The starting design is a 123-residue nanobody modelled against thioredoxin, a small redox protein. Nothing here is measured: the structures and the effects on binding are all computed predictions.

Target sequence: MEREVTLTASNFESEVLKSSVPVLVDFWAQWCMPCKMIAPLLEQIADQYAGRLKVGKVNVDEENELAGRYDIVSIPTLMVFKNGEVVRQKVGALPRHEIENLFKDLL

Starting nanobody: DVQLVESGGGLVQPGGSLRLSCAASGFTDSDYIVSWFRQAPGKEREFIGAILWSGGYPYYADSEKGRFTISRDNSKNTLYLQMNSLRPEDTAVYYCAAEGVVARLYSDYFEYWGQGTLVTVSS

Here is the predicted structure of the unmutated complex.
């Protein structure tokens, strides 16, 4: 069973904005090597923090409107949503501990 | 400026092992993804795997099935490619390359390449 949520314009409100737990959102694309580098880490994080953190992925090639809504110009972009608002943001591939630092104090 | 220098290539028998080195310098203000590629005669360049320079775990091409291991020695600014159970089809020029950790949707990013080191696997 996958721990990560595929995010689209149709499910973003319910899965992210109305989530009862913080949501770590990864904006990515298939051609993006830095995105691929962190994908396994995000899978591990999704497993480790299940029930306390939701991890979702937005493919910017498939979700142009959603990427535009958040002004995504560089990828990977990681955003943390809490109570419907972006509370953290970081651009670029990161080591695991720096990814965890984006959300650990919000759990 | 980023500079990458490969070494350790040579002639090795089938079934043998070889460790390649990539000495990296110039990573002063940002993190990089550092990768191994190879190019066999008459073939297109093939991605082997990559590591996040600041301390990530290696990422390997889907076609790579455990004979090659990528590692890094932070104290020596050196990336390694350990190649085991070598086969004649592994004969190629091996390159290391570096790219940024950010991909921009509107512009090209810079890549840096070493000059390569030749590995010949022959009985």
């Amino acid at each position: 069973m996958e721990r990560e949520v595929t995010l689209t314009a149709s499910n973003f409100e319910s899965e992210v904005l109305k989530s009862s737990v913080p949501v770590l959102v990864d904006f990515w694309a298939q051609w993006c090597m830095p995105c691929k580098m962190i994908a396994p880490l995000l899978e591990q994080i999704a497993d480790q923090y299940a029930g306390r953190l939701k991890v979702g992925k937005v493919n910017v090639d498939e979700e142009n409107e959603l990427a535009g809504r958040y002004d995504i110009v560089s990828i990977p972009t990681l955003m943390v949503f809490k109570n419907g608002e972006v509370v953290r943001q970081k651009v670029g591939a990161l080591p695991r501990h720096e990814i965890e630092n984006l959300f650990k104090d919000l759990l | 400026d980023v500079q990458l220098v490969e070494s350790g290539g040579g002639l090795v028998q089938p079934g043998g092992s070889l460790r390649l080195s990539c000495a990296a310098s110039g990573f002063t203000d940002s993190d990089y993804i550092v990768s191994w590629f190879r190019q066999a005669p008459g073939k297109e360049r093939e991605f082997i795997g990559a590591i996040l320079w600041s301390g990530g775990y290696p990422y390997y091409a889907d076609s790579e099935k455990g004979r090659f291991t990528i590692s890094r020695d932070n104290s020596k600014n050196t990336l390694y490619l350990q190649m085991n159970s070598l086969r004649p089809e592994d004969t190629a020029v091996y390159y290391c390359a570096a790219e940024g950790v950010v991909a921009r949707l509107y512009s090209d990013y810079f890549e840096y390449w070493g000059q390569g080191t030749l590995v010949t696997v022959s009985s």

Numbering runs sequentially along each chain, with no antibody scheme. The nanobody's CDR3 lies along loops of the target, where V101, A103 and L105 form backbone-to-backbone hydrogen bonds with target A93, I75 and V73, respectively. A103 and L105 also rest against target W31.

Nearby, binder I33, F47, A50, Y59 and E99 gather around the target helix that carries M33 and M37. From CDR2, binder L52 reaches target A93, L94 and P95. Each mutant below is compared with the template, meaning the best design up to that point.

## Mutant 1: V102P

With V102P, the nanobody is predicted to bind far less strongly. The CDR3 valine lies against target S74 and V91, whereas the proline mutant cannot be placed reliably on the target. Proline restricts the backbone and may distort the stretch between two hydrogen-bonding neighbours, binder V101 and A103. The template keeps valine.

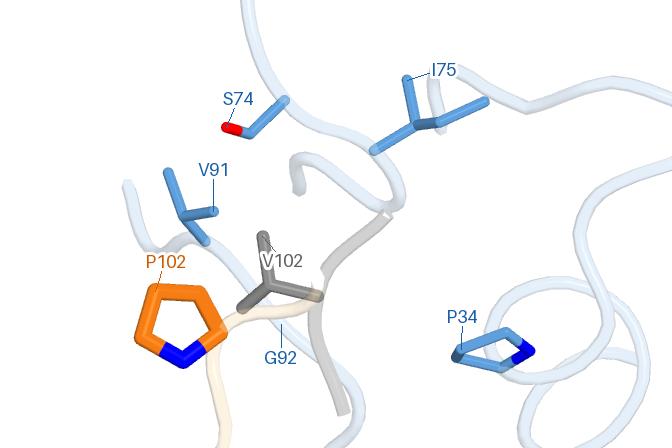
V102P is shown with the old side chain in gray, the new one in orange, and target P34, S74, I75, V91 and G92 in blue. Each close-up shows one of several predicted models, with close polar atoms joined by dashes; the discussion ignores those that don't recur across predictions.

## Mutant 2: Y106D

The Y106D mutant is expected to bind more avidly than the template. This CDR3 tyrosine only grazes target V73, and aspartate makes no lasting contact, so the contacts do not explain the gain. Y106D is carried forward.

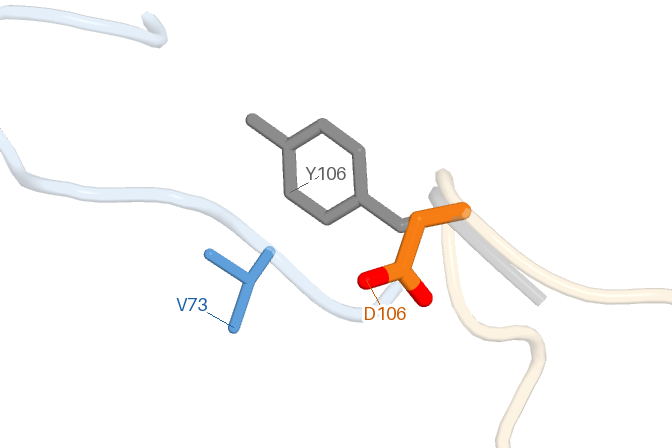
Y106D is shown with target V73.

## Mutant 3: V101Q

The computed effect of V101Q on binding is strongly negative. The backbone hydrogen bond to target A93 survives, but this CDR3 residue now leans on target G92 instead of A93. A flexible, polar amide may be a poor substitute for a branched hydrocarbon against this loop. Valine stays.

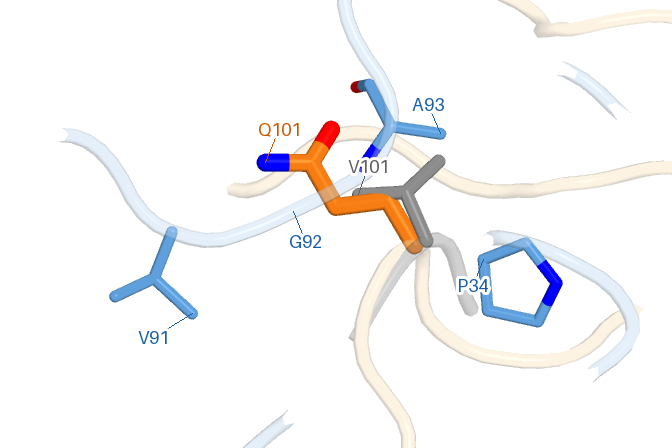
V101Q is shown with target P34, V91, G92 and A93.

## Mutant 4: G55A

Next is G55A, which leaves predicted binding about the same. The CDR2 glycine has no consistent partner on the target, while alanine reaches target P95. That added contact brings no clear benefit in this template, and the mutation is not taken up.

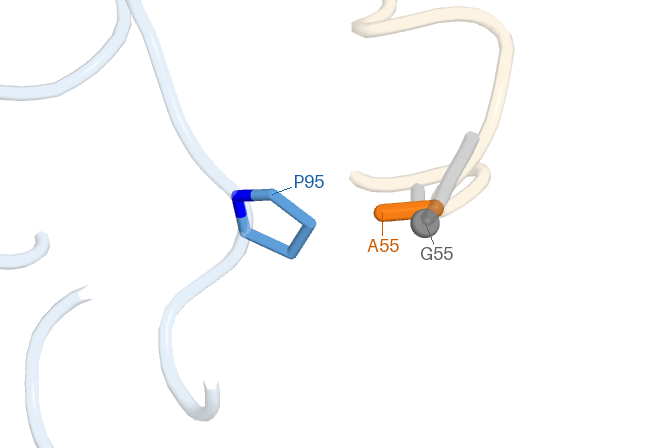
G55A is shown with target P95.

## Mutant 5: Y57F

With Y57F, the modelled hold on the target is essentially unchanged. The CDR2 tyrosine just brushes target Q44, and phenylalanine has no persistent contact. The hydroxyl seems to contribute little in this template, which retains tyrosine.

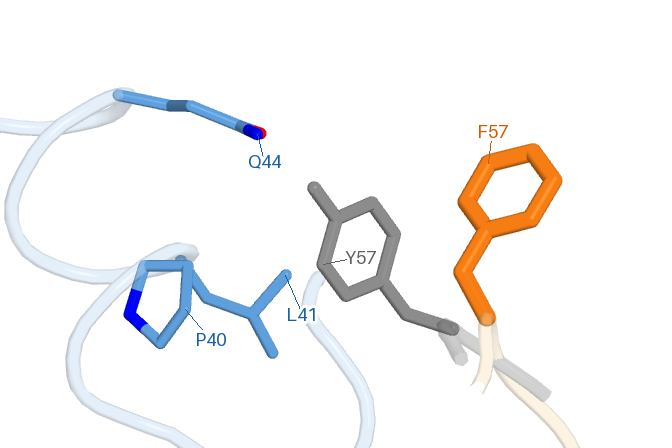
Y57F is shown with target P40, L41 and Q44.

## Mutant 6: Y109S

Applied to the template, Y109S is predicted to favor binding. Neither residue engages the target steadily from this CDR3 position. A small polar side chain might help the loop settle, but the contacts offer no explanation. Y109S joins Y106D in the template.

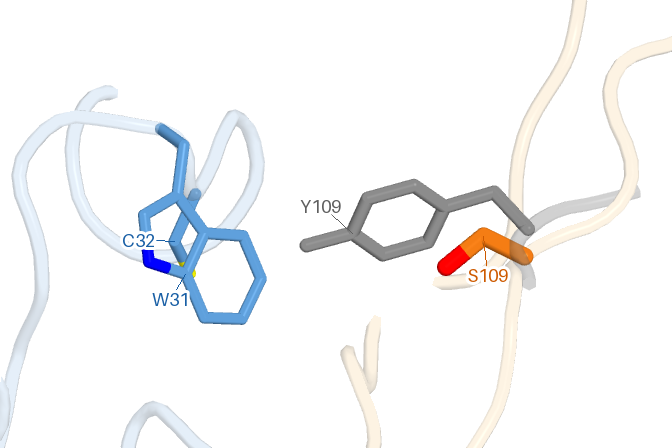
Y109S is shown with target W31 and C32.

## Mutant 7: I33E

If the nanobody carries I33E, it is expected to bind much less strongly. The CDR1 isoleucine nestles against target M33, P34 and M37, and with glutamate no dependable binding arrangement emerges. Burying a charge against these nonpolar side chains is the likely cost. Isoleucine stays.

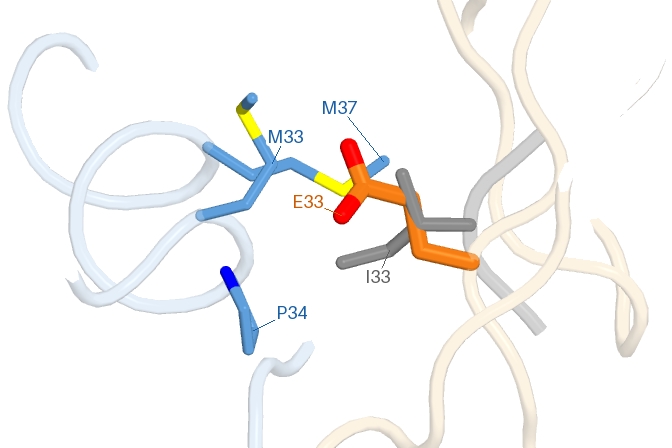
Binder I33E is shown with target M33, P34 and M37.

## Mutant 8: G55A

On the template that now includes Y109S, G55A is predicted to give more avid binding. Alanine turns glycine's glancing contact with target P95 into a steady one, and binder Y57 comes to rest on target M37 and L41. This wider nonpolar contact may explain why a previously neutral mutation helps here. G55A is carried forward.

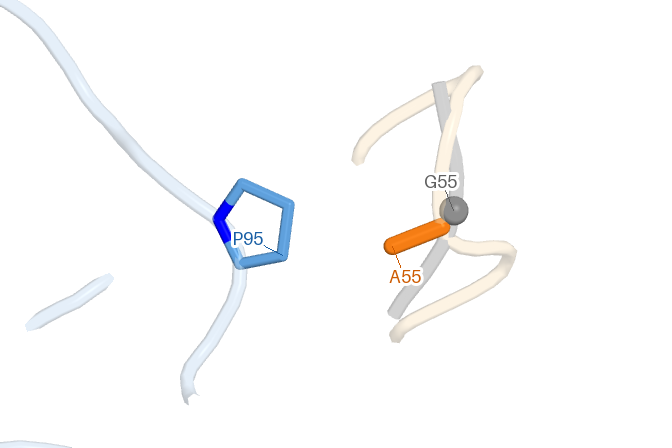
G55A is shown beside target P95.

## Mutant 9: R104I

The predicted effect of R104I on binding is negative. Both residues only skim target W31, V73 and S74 from CDR3, while binder Y59 trades target P40 for M33. These contacts give no clear cause, though arginine may suit the edge of an interface better than a hydrophobic residue does. Arginine is retained.

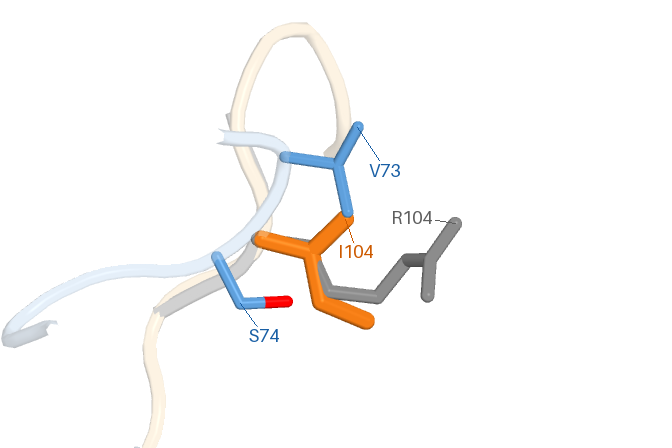
R104I is shown with target V73 and S74.

## Mutant 10: L52R

Here the mutation is L52R, and modelled binding is greatly diminished. The CDR2 leucine sits against target L94 and P95. Arginine keeps L94, contacts target A93 and hydrogen-bonds to its backbone, but gives up P95.

Binder Y59 gains target M33, while binder A55 and V101 lose their packing against P95 and A93, respectively. The new hydrogen bond apparently cannot repay the disruption of a nonpolar patch by a long, charged side chain. Leucine stays.

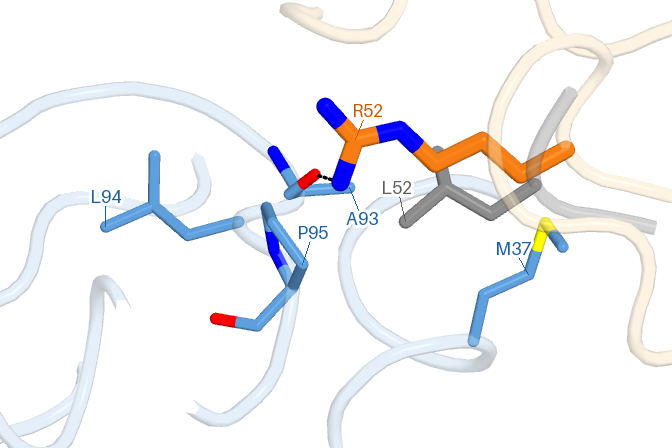
L52R is shown with target M37, A93, L94 and P95.

## Mutant 11: S107L

With S107L, the nanobody's predicted hold loosens. Neither side chain keeps contact with the target, so any explanation is indirect: perhaps this part of CDR3 prefers a small polar residue. The template keeps serine.

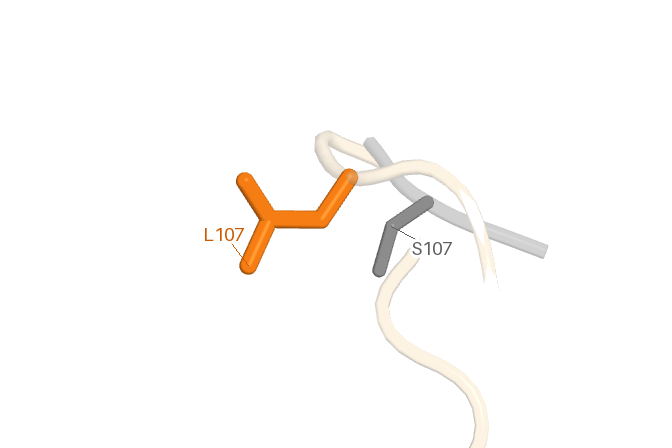
S107L is shown with no target residue near enough to draw.

## Mutant 12: Y57V

Applied to the template, Y57V is computed to disfavor binding. The tyrosine now lies against target M37 and L41, and valine loses both contacts. It is probably too short to reach the helix from CDR2, and the mutation is dropped.

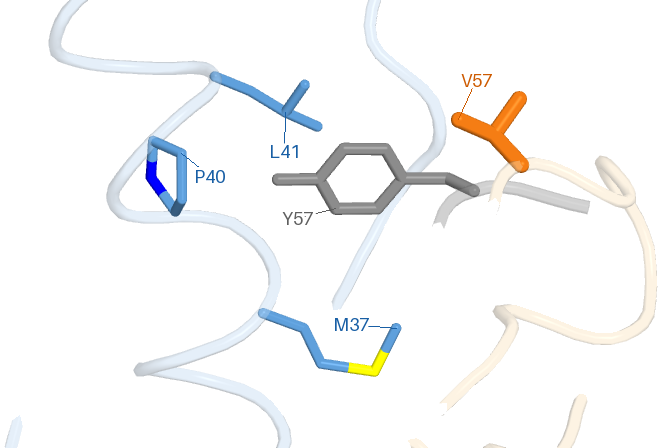
Y57V is shown with target M37, P40 and L41.

## Mutant 13: L52W

Given L52W, the nanobody is predicted to bind less strongly. Tryptophan keeps leucine's contacts with target L94 and P95 and adds target I38 and A93, while binder A50 and Y59 pick up target M33. However, binder A55, Y57 and Y59 lose target P95, L41 and P40, respectively. The bulky ring seems to gain its contacts at its neighbours' expense, and leucine remains.

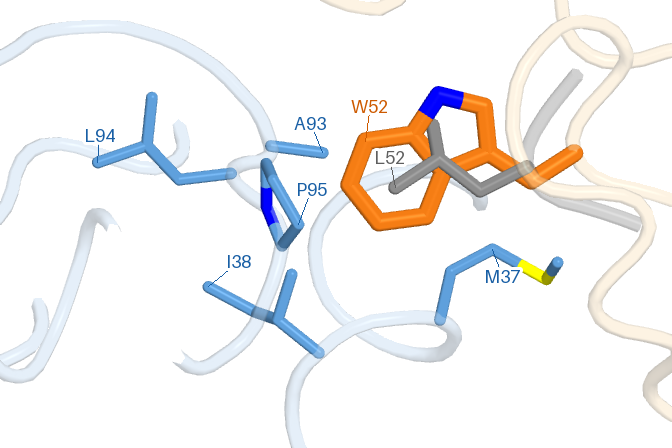
L52W is shown with target M37, I38, A93, L94 and P95.

## Mutant 14: I51Y

The I51Y mutant is expected to bind about as avidly as the template. Either CDR2 residue makes only marginal contact with target M37, which may explain the tolerance. Binder Y59 gains target M33, while binder L52 and V101 lose packing against target P95 and A93, with little net effect. The template is unchanged.

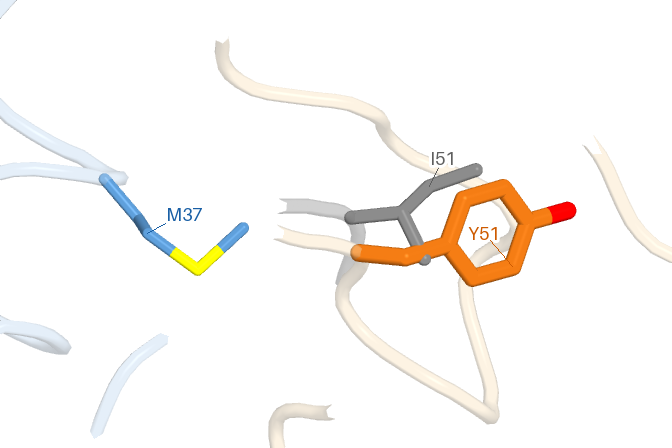
I51Y is shown with target M37.

## Mutant 15: P58T

The modelled effect of P58T on binding is positive. Neither residue has a stable contact with the target, but binder L52 gains target M37 as binder I33 loses target M33. Replacing the rigid proline may let CDR2 seat itself better. P58T is carried forward.

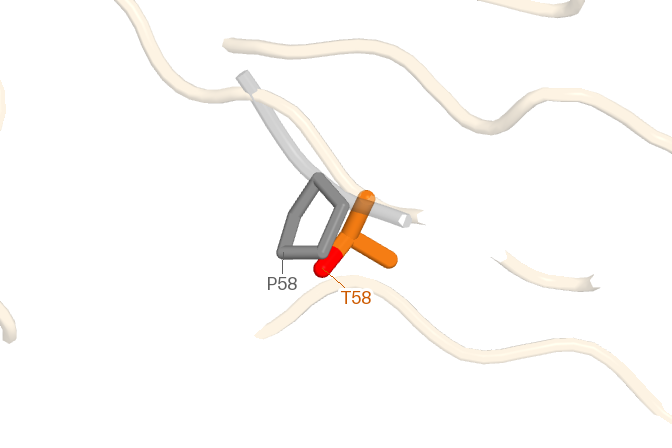
P58T is shown with no target residue near enough to draw.

## Mutant 16: A55S

Next comes A55S, and predicted binding is largely unaffected. Serine meets target P95 as alanine does, while binder L52 exchanges target M37 for A93. Either small side chain appears to fit, and alanine stays.

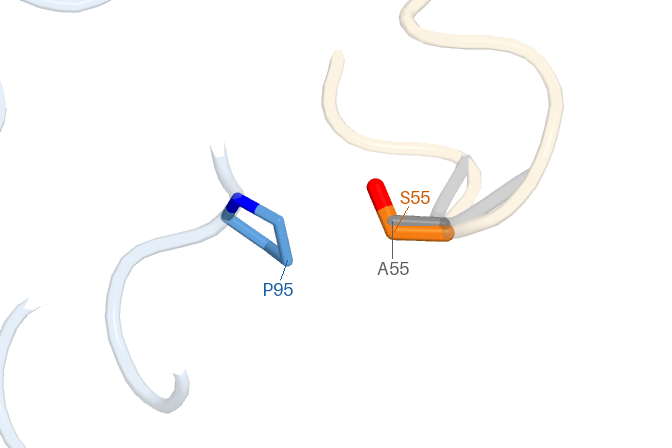
A55S is shown with target P95.

## Mutant 17: V101I

With V101I, the computed hold on the target is about the same. Isoleucine preserves both the backbone hydrogen bond and the packing with target A93, and also reaches target G92. Set beside V101Q, this suggests that branched, nonpolar character matters more than extra reach. Valine is retained.

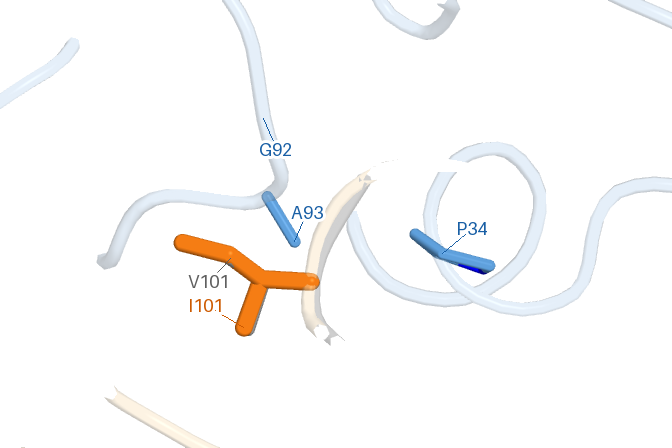
V101I is shown with target P34, G92 and A93.

## The best design and what the target wants

The best of the series is mutant 15, which combines G55A, P58T, Y106D and Y109S. It is predicted to bind far better than the start, and its interface is modelled with confidence.

Final nanobody: DVQLVESGGGLVQPGGSLRLSCAASGFTDSDYIVSWFRQAPGKEREFIGAILWSAGYTYYADSEKGRFTISRDNSKNTLYLQMNSLRPEDTAVYYCAAEGVVARLDSDSFEYWGQGTLVTVSS

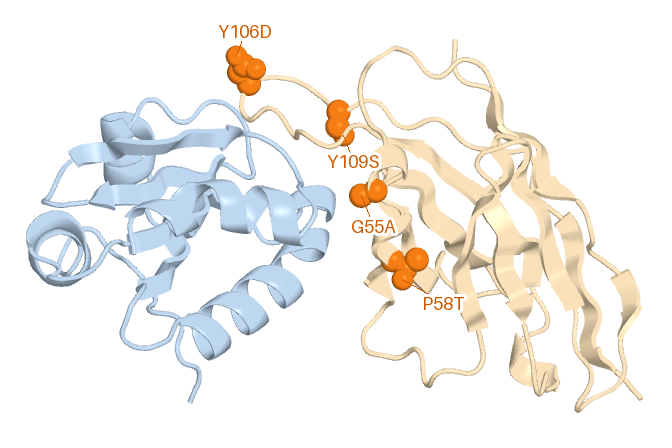
The final complex is shown with the target in pale blue, the binder in pale orange, and side chains that differ from the start as orange spheres.

The predictions favor a CDR3 that pairs its backbone with target A93, I75 and V73 through binder positions 101, 103 and 105. Valine or isoleucine suits 101, and valine at 102 rests on target V91. Binder A103 and L105, neither varied here, cover target W31, with L105 also reaching target V60, I72, V73 and I75.

Around the target helix, they favor nonpolar and aromatic side chains. Binder I33 meets target P34 and M37, and binder Y57 lies on target M37 and L41 while hydrogen-bonding to the M37 backbone. Binder F47, Y59 and E99 complete this face but are untested. Beside target P95, the preferred pairing is leucine at binder position 52 with alanine or serine at 55.

Away from direct contact, the predictions favor compact polar residues in the binder's loops (T58, D106, S107 and S109), along with arginine over isoleucine at 104. They weigh most heavily against glutamate at 33, arginine at 52, glutamine at 101 and proline at 102, and less heavily against tryptophan at 52, valine at 57 and leucine at 107.